The target was a DUF4145 domain-containing protein from Gammaproteobacteria.

Target sequence: MNQVDFKDLLLSKSDIESVIYTHIHIEHLVVNFLENSLPEPSHLKPMRLDYFSRVNLALALGIASDLKAPLISLGKMRNDFAHNLGQSIDKNRINNFYGSFSSEHRQKIHKLAHDLGVFGLDEGVNWKDMEPKSKFSLCCISLFYFVRFSVLEQSHSQKL

Starting binder sequence: NDDTVESVRKLIRLAERAIFDGDDNPEEIEEEIEELAKSSPDAKDVLEEVKDIREEFRFFLRLLKNRNKRR

Every structure and binding outcome described here was predicted by computation, not measured.

## Candidate 1

Predicted binding after the binder mutations E16L and I53L was reduced. E16, in helix 1, had rested against target F149, and I53, in helix 3, against target Y145, R148 and F149. The candidate could not be placed reliably on the target, so its contacts offered no explanation. The starting design remained the incumbent.

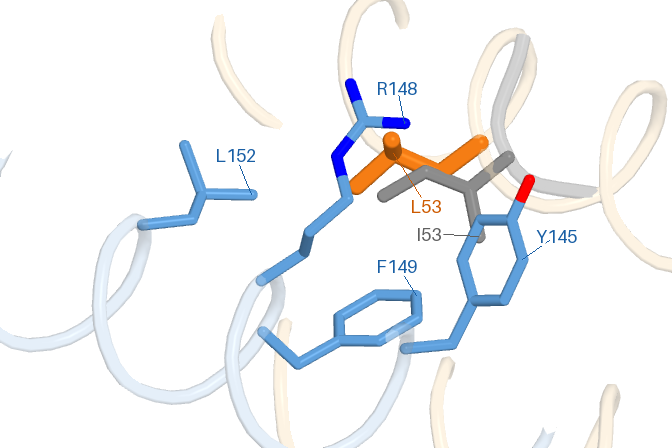
I53L beside target Y145, R148, F149 and L152, with the old side chain gray, the new one orange and target residues blue. The close-ups each come from a single predicted structure, whose polar contacts are dashed; the description keeps to bonds found in a majority of the models.

## Candidate 2

D21N greatly improved predicted binding. In the loop after helix 1, D21 had made a backbone hydrogen bond to target K111. N21 packed against that lysine instead, and the neighboring G22 gained a backbone hydrogen bond to target D115. Removing a negative charge may have let the loop settle nearer the acidic D115. This candidate became the incumbent.

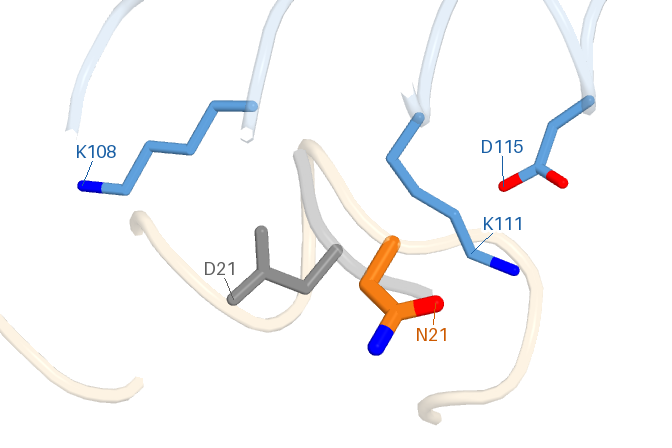
D21N with target K108, K111 and D115.

## Candidate 3

Computed affinity after F60D and R71L stood above that of the incumbent. In helix 3, F60 had lain against target F6, I141 and Y145, whereas D60 hydrogen-bonded to Y145, suggesting that this site could accommodate a small polar group. At the binder's C-terminus, L71 gave up the arginine's salt bridge to target E131 and found no lasting partner. Neither mutation could be credited alone, and both were carried forward.

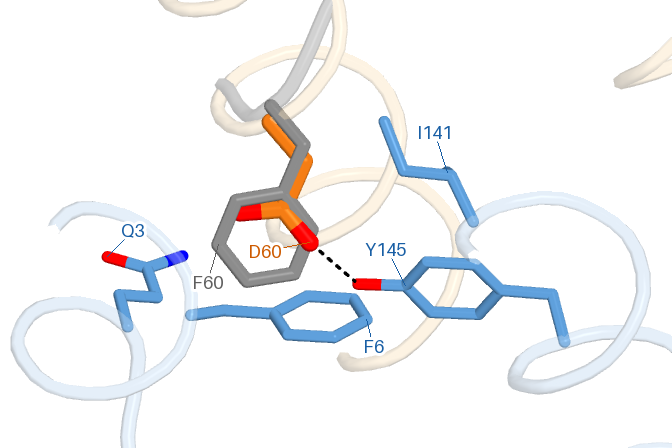
F60D with target Q3, F6, I141 and Y145.

## Candidate 4

Engineered into the incumbent, D2H, V46Q and L63E greatly loosened modelled binding. Binder position 2 stayed clear of the target. Q46 kept the valine's contacts with target L152 and H156 and added a hydrogen bond to the L152 backbone. E63 pressed against target L11, which L63 had only grazed. Placing polar groups against leucines may have cost more than the new bond returned, and the candidate was discarded.

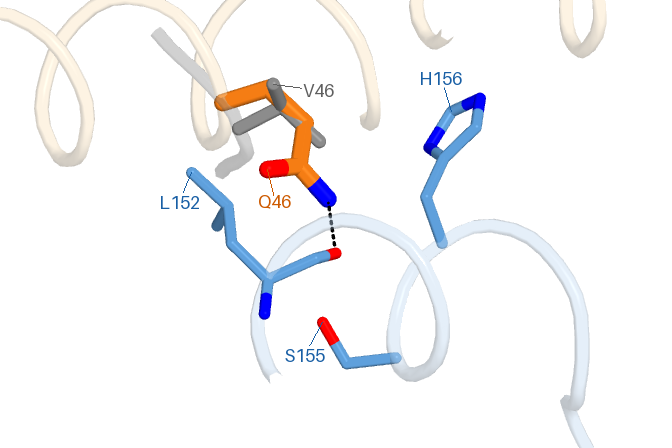
V46Q with target L152, S155 and H156.

## Candidate 5

Predicted binding after E56Q, F57M and L61V, all in helix 3, was sharply reduced. Q56 replaced a salt bridge to target R148 with a hydrogen bond. M57 kept contact with target Y145 but exchanged L112 for F119, while V61 still reached target L112 and L116. The loss of a charge pair and an aromatic ring could each have contributed. The incumbent was retained.

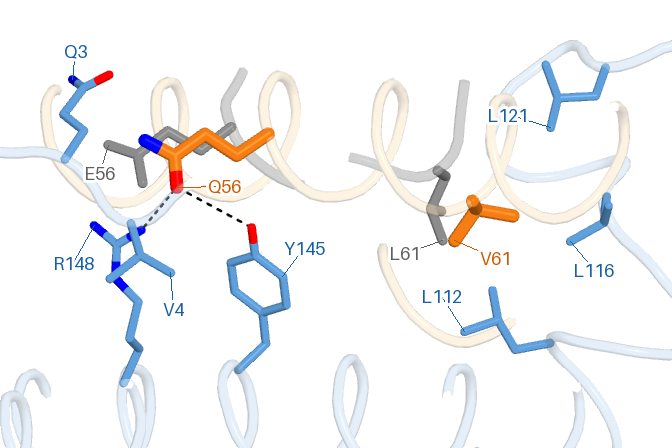
E56Q and L61V with target residues including L112, L116, Y145 and R148.

## Candidate 6

I19D and R67I weakened predicted binding. I19 had packed against target F149, but D19 turned to hydrogen-bond with target Y145. Near the end of helix 3, I67 touched target L11 as the arginine had. Trading a hydrophobic contact for a charge among aromatic rings seemed the likelier liability. The pair was not kept.

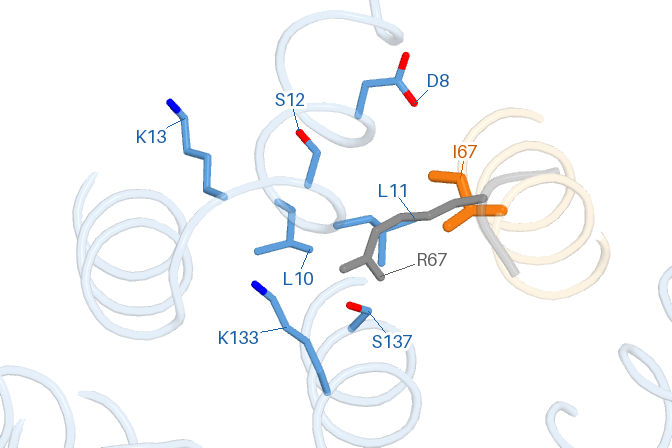
R67I with target residues including L10, L11 and K133.

## Candidate 7

Computed affinity after F20I and E55D stood far below that of the incumbent. At the end of helix 1, F20 had reached target K108, L112, S142 and F146. I20 kept only F146 of these and shifted toward Y145 and F149. Binder position 55 made no lasting contact in either form, so the lost reach of the phenyl ring was the probable cause. The candidate was rejected.

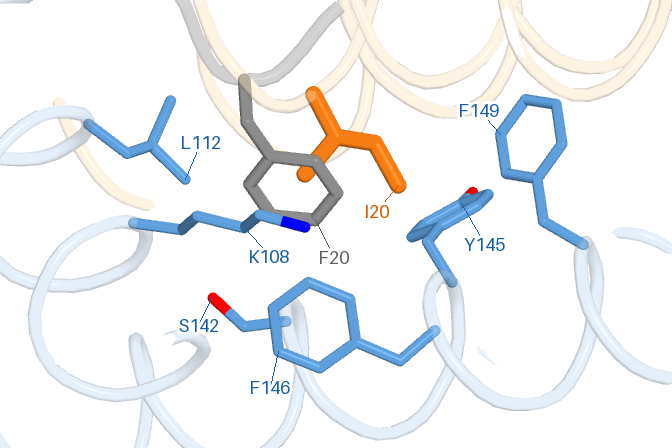
F20I with target K108, L112, S142, Y145, F146 and F149.

## Candidate 8

Introduced together, D42T, D45A and I53M greatly loosened modelled binding. Both binder aspartates had only brushed target H156; T42 still did, and A45 lost touch. M53 held target R148 and F149 but no longer Y145, and the binder loop lost its bonds to target K111 and D115. The damage could not be assigned to one mutation, and none was kept.

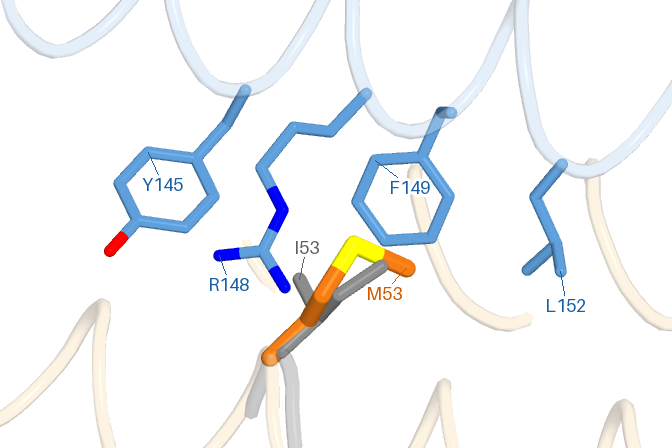
I53M with target Y145, R148, F149 and L152.

## Candidate 9

Predicted binding after A15S and I53M was reduced. In helix 1, S15 skimmed target F149 much as the alanine had. M53 again lacked the contact with target Y145, and binder E49 lost its salt bridge to target R148. Serine favors helices less than alanine does, which may also have mattered. The incumbent stood.

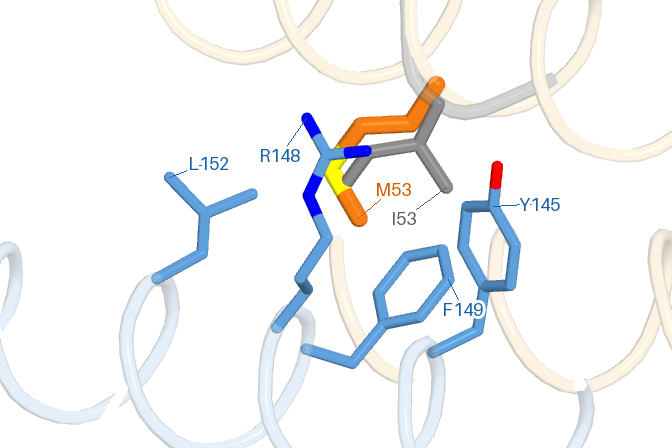
I53M with target Y145, R148, F149 and L152.

## Candidate 10

V8I, R9K and R67I improved predicted binding. I8 just reached target H156, where the valine had made no steady contact. K9 stayed against target E153 and S157, though without the arginine's salt bridge. I67 now touched target L10 as well as L11, and binder L63 and L64 also closed on L10, plausibly forming a better hydrophobic cluster. All three mutations entered the incumbent. R67I had also been in candidate 6, which strengthened the suspicion of I19D there.

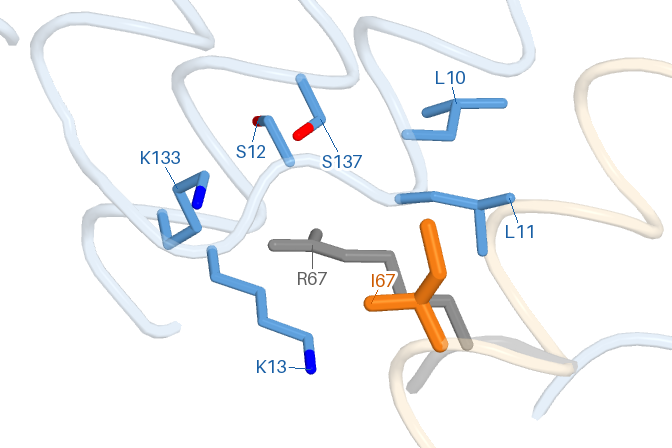
R67I with target residues including L10, L11, S12 and K133.

## Candidate 11

Computed affinity after I53M, K65R and N68V stood below that of the incumbent. This time M53 kept all the isoleucine's partners. R65 lay against target L116, whereas the lysine had touched target G120. V68 could not reproduce the asparagine's hydrogen bond to target S134, a possible source of the decline. The candidate was set aside.

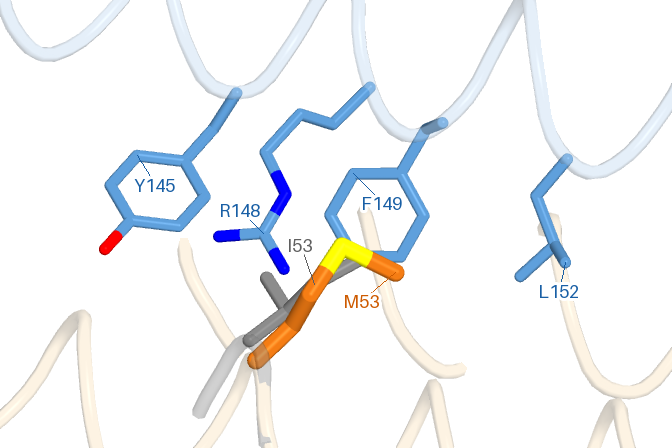
I53M with target Y145, R148, F149 and L152.

## Candidate 12

Engineered into the incumbent alone, K65R preserved modelled binding. The arginine left target G120 and only grazed target L116, so either basic residue appeared acceptable here. By inference, the decline in candidate 11 owed more to its other mutations. The incumbent kept K65.

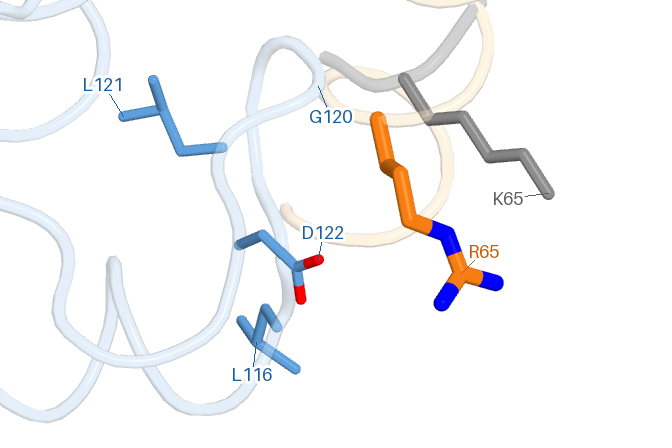
K65R with target L116, G120, L121 and D122.

## Candidate 13

Predicted binding after A15E, D23N and L61K was reduced. E15, like the alanine, scarcely met target F149. In the binder loop, N23 lost the aspartate's salt bridge to target K111. K61 kept the leucine's contact with target L112 and added L116 and a salt bridge to D115, but binder G22 lost its bond to D115. The new charge pair apparently did not compensate for the disturbed loop, and the mutations were dropped.

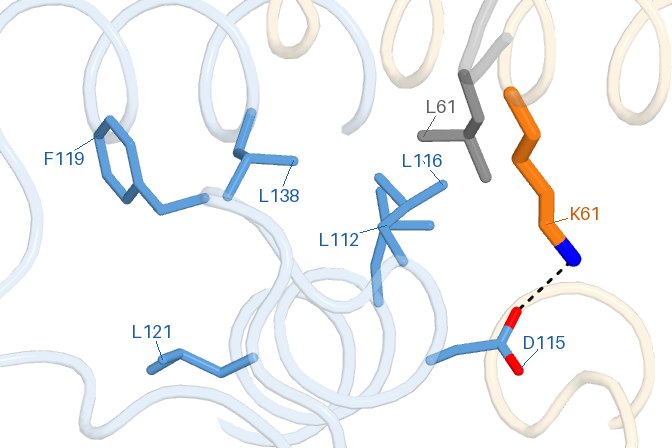
L61K with target residues including L112, D115 and L116.

## Candidate 14

G22I, L64F and K69L had little effect on predicted binding. I22 exchanged the backbone bond to target D115 for packing against target Q107, K108 and K111. F64 extended beyond target L10 into a patch including M130, L138 and I141, and the previously unengaged position 69 reached target L116. Binder D23, however, lost its salt bridge to K111. Gains and losses may have cancelled, and the incumbent stayed.

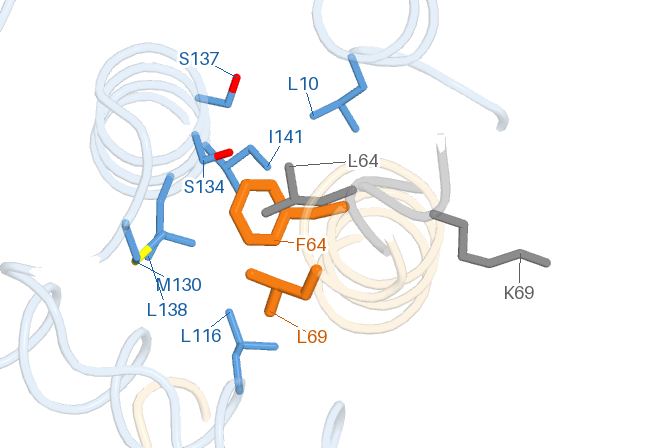
L64F and K69L with target residues including L10, L116, M130, L138 and I141.

## Candidate 15

Computed affinity after I12V, R13S and V50A stood far below that of the incumbent. V12 still packed against target L152 and E153 and added F149. S13 lost all steady contact, including the arginine's salt bridge to E153, while A50 remained marginal to the interface. The missing salt bridge was a likely cost, although smaller side chains at 12 and 50 may also have loosened the binder's core. The candidate was discarded.

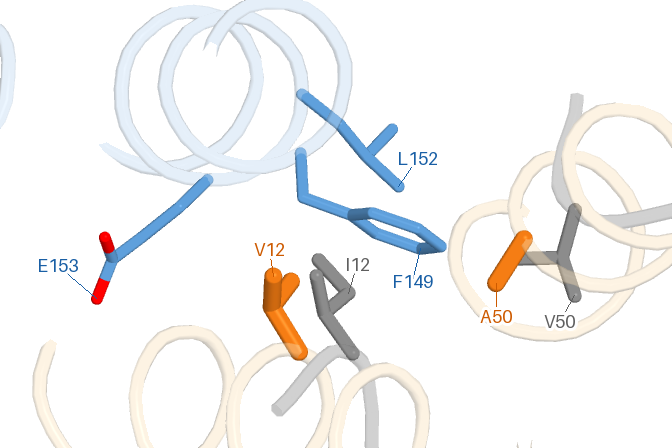
I12V and V50A with target F149, L152 and E153.

## Candidate 16

Built into the incumbent, V50A, L63I and I67K greatly loosened modelled binding. A50 lost a faint contact with target L152, while I63 added target K7 and L11 to L10. K67 replaced packing against L10 and L11 with hydrogen bonds to the target backbone and brought its charge close to target K133. Repulsion was plausible, but V50A had now appeared in two sharp declines and was also suspect. Nothing was carried forward.

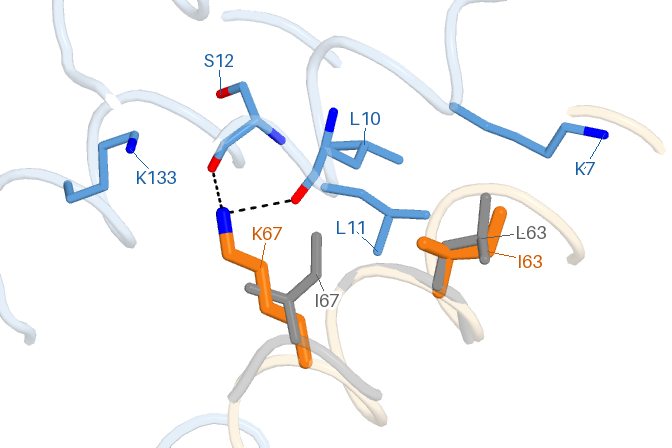
I67K and L63I with target K7, L10, L11, S12 and K133.

## Candidate 17

Predicted binding after D60N was essentially unchanged. N60 kept the hydrogen bond to target Y145 and the contact with target F6, left I141, and bonded to the backbone of target V4 and F6. A negative charge therefore seemed unnecessary at this position. The incumbent kept D60.

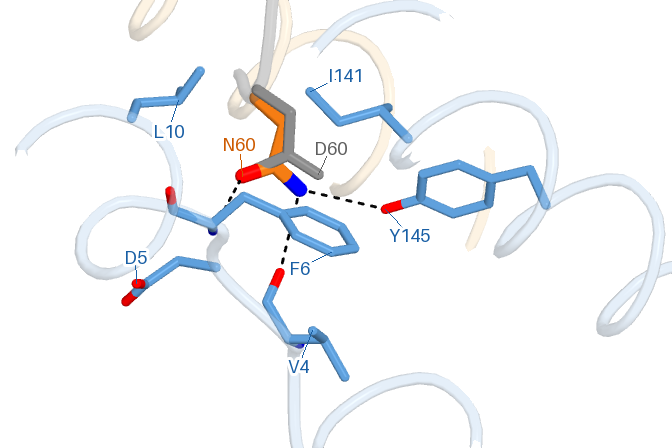
D60N with target V4, D5, F6, L10, I141 and Y145.

## Candidate 18

I53M and R62D had no appreciable effect on predicted binding. M53 matched the isoleucine's contacts with target Y145, R148 and F149, and binder position 62 stayed off the interface despite its reversed charge. Methionine thus appeared tolerable, suggesting that the declines in candidates 8, 9 and 11 depended on the accompanying mutations. The incumbent was unchanged.

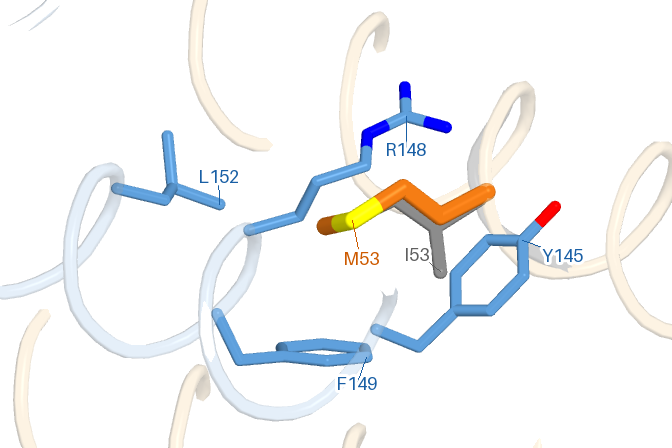
I53M with target Y145, R148, F149 and L152.

## Candidate 19

Computed affinity after D42V stood about level with that of the incumbent. V42 packed against target H156 and L160, where the aspartate had only brushed H156, but binder E49 lost its salt bridge to target R148. Extra packing at this edge brought no evident net benefit, and the mutation was not adopted.

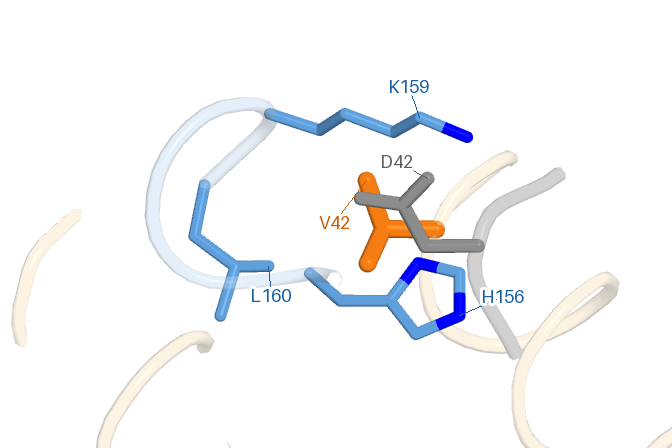
D42V with target H156, K159 and L160.

## The design and its target

Candidate 10 was the best design overall. It carried V8I, R9K, D21N, F60D, R67I and R71L, and was predicted to bind far better than the starting design, with a confidently modelled interface.

Final binder sequence: NDDTVESIKKLIRLAERAIFNGDDNPEEIEEEIEELAKSSPDAKDVLEEVKDIREEFRFDLRLLKNINKRL

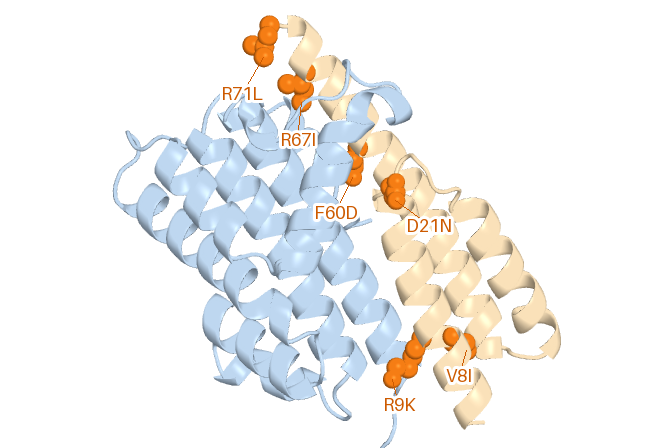
The final complex, with the target pale blue, the binder pale orange and side chains that differ from the start shown as orange spheres.

The predictions favored a hydrophobic center on the target helix bearing Y145, F146, F149 and L152, supplied by binder I12, I19, F20, V46, I53 and F57. They pointed to aromatic rings at 20 and 57, and isoleucine or possibly methionine at 53. Complementary charges bordered this center, with binder R13 facing target E153, E49 and E56 facing R148, and E16 facing K108.

In the binder loop, the predictions favored neutral asparagine at 21, the clearest single gain, alongside G22 bonded to target D115 and D23 paired with target K111. Along helix 3, they supported aspartate or asparagine at 60 for target Y145, nonpolar residues at 63, 64 and 67 for target L10 and L11, and asparagine at 68 for target S134.

Changes to avoid, though inferred from combined mutations, included a charge at binder position 19, polar groups at 46 and 63, lysine at 67, smaller side chains at 20 and 50, and removal of the salt bridges at 13, 23 and 56. Additional contacts alone did not ensure stronger predicted binding, especially when established ones were lost.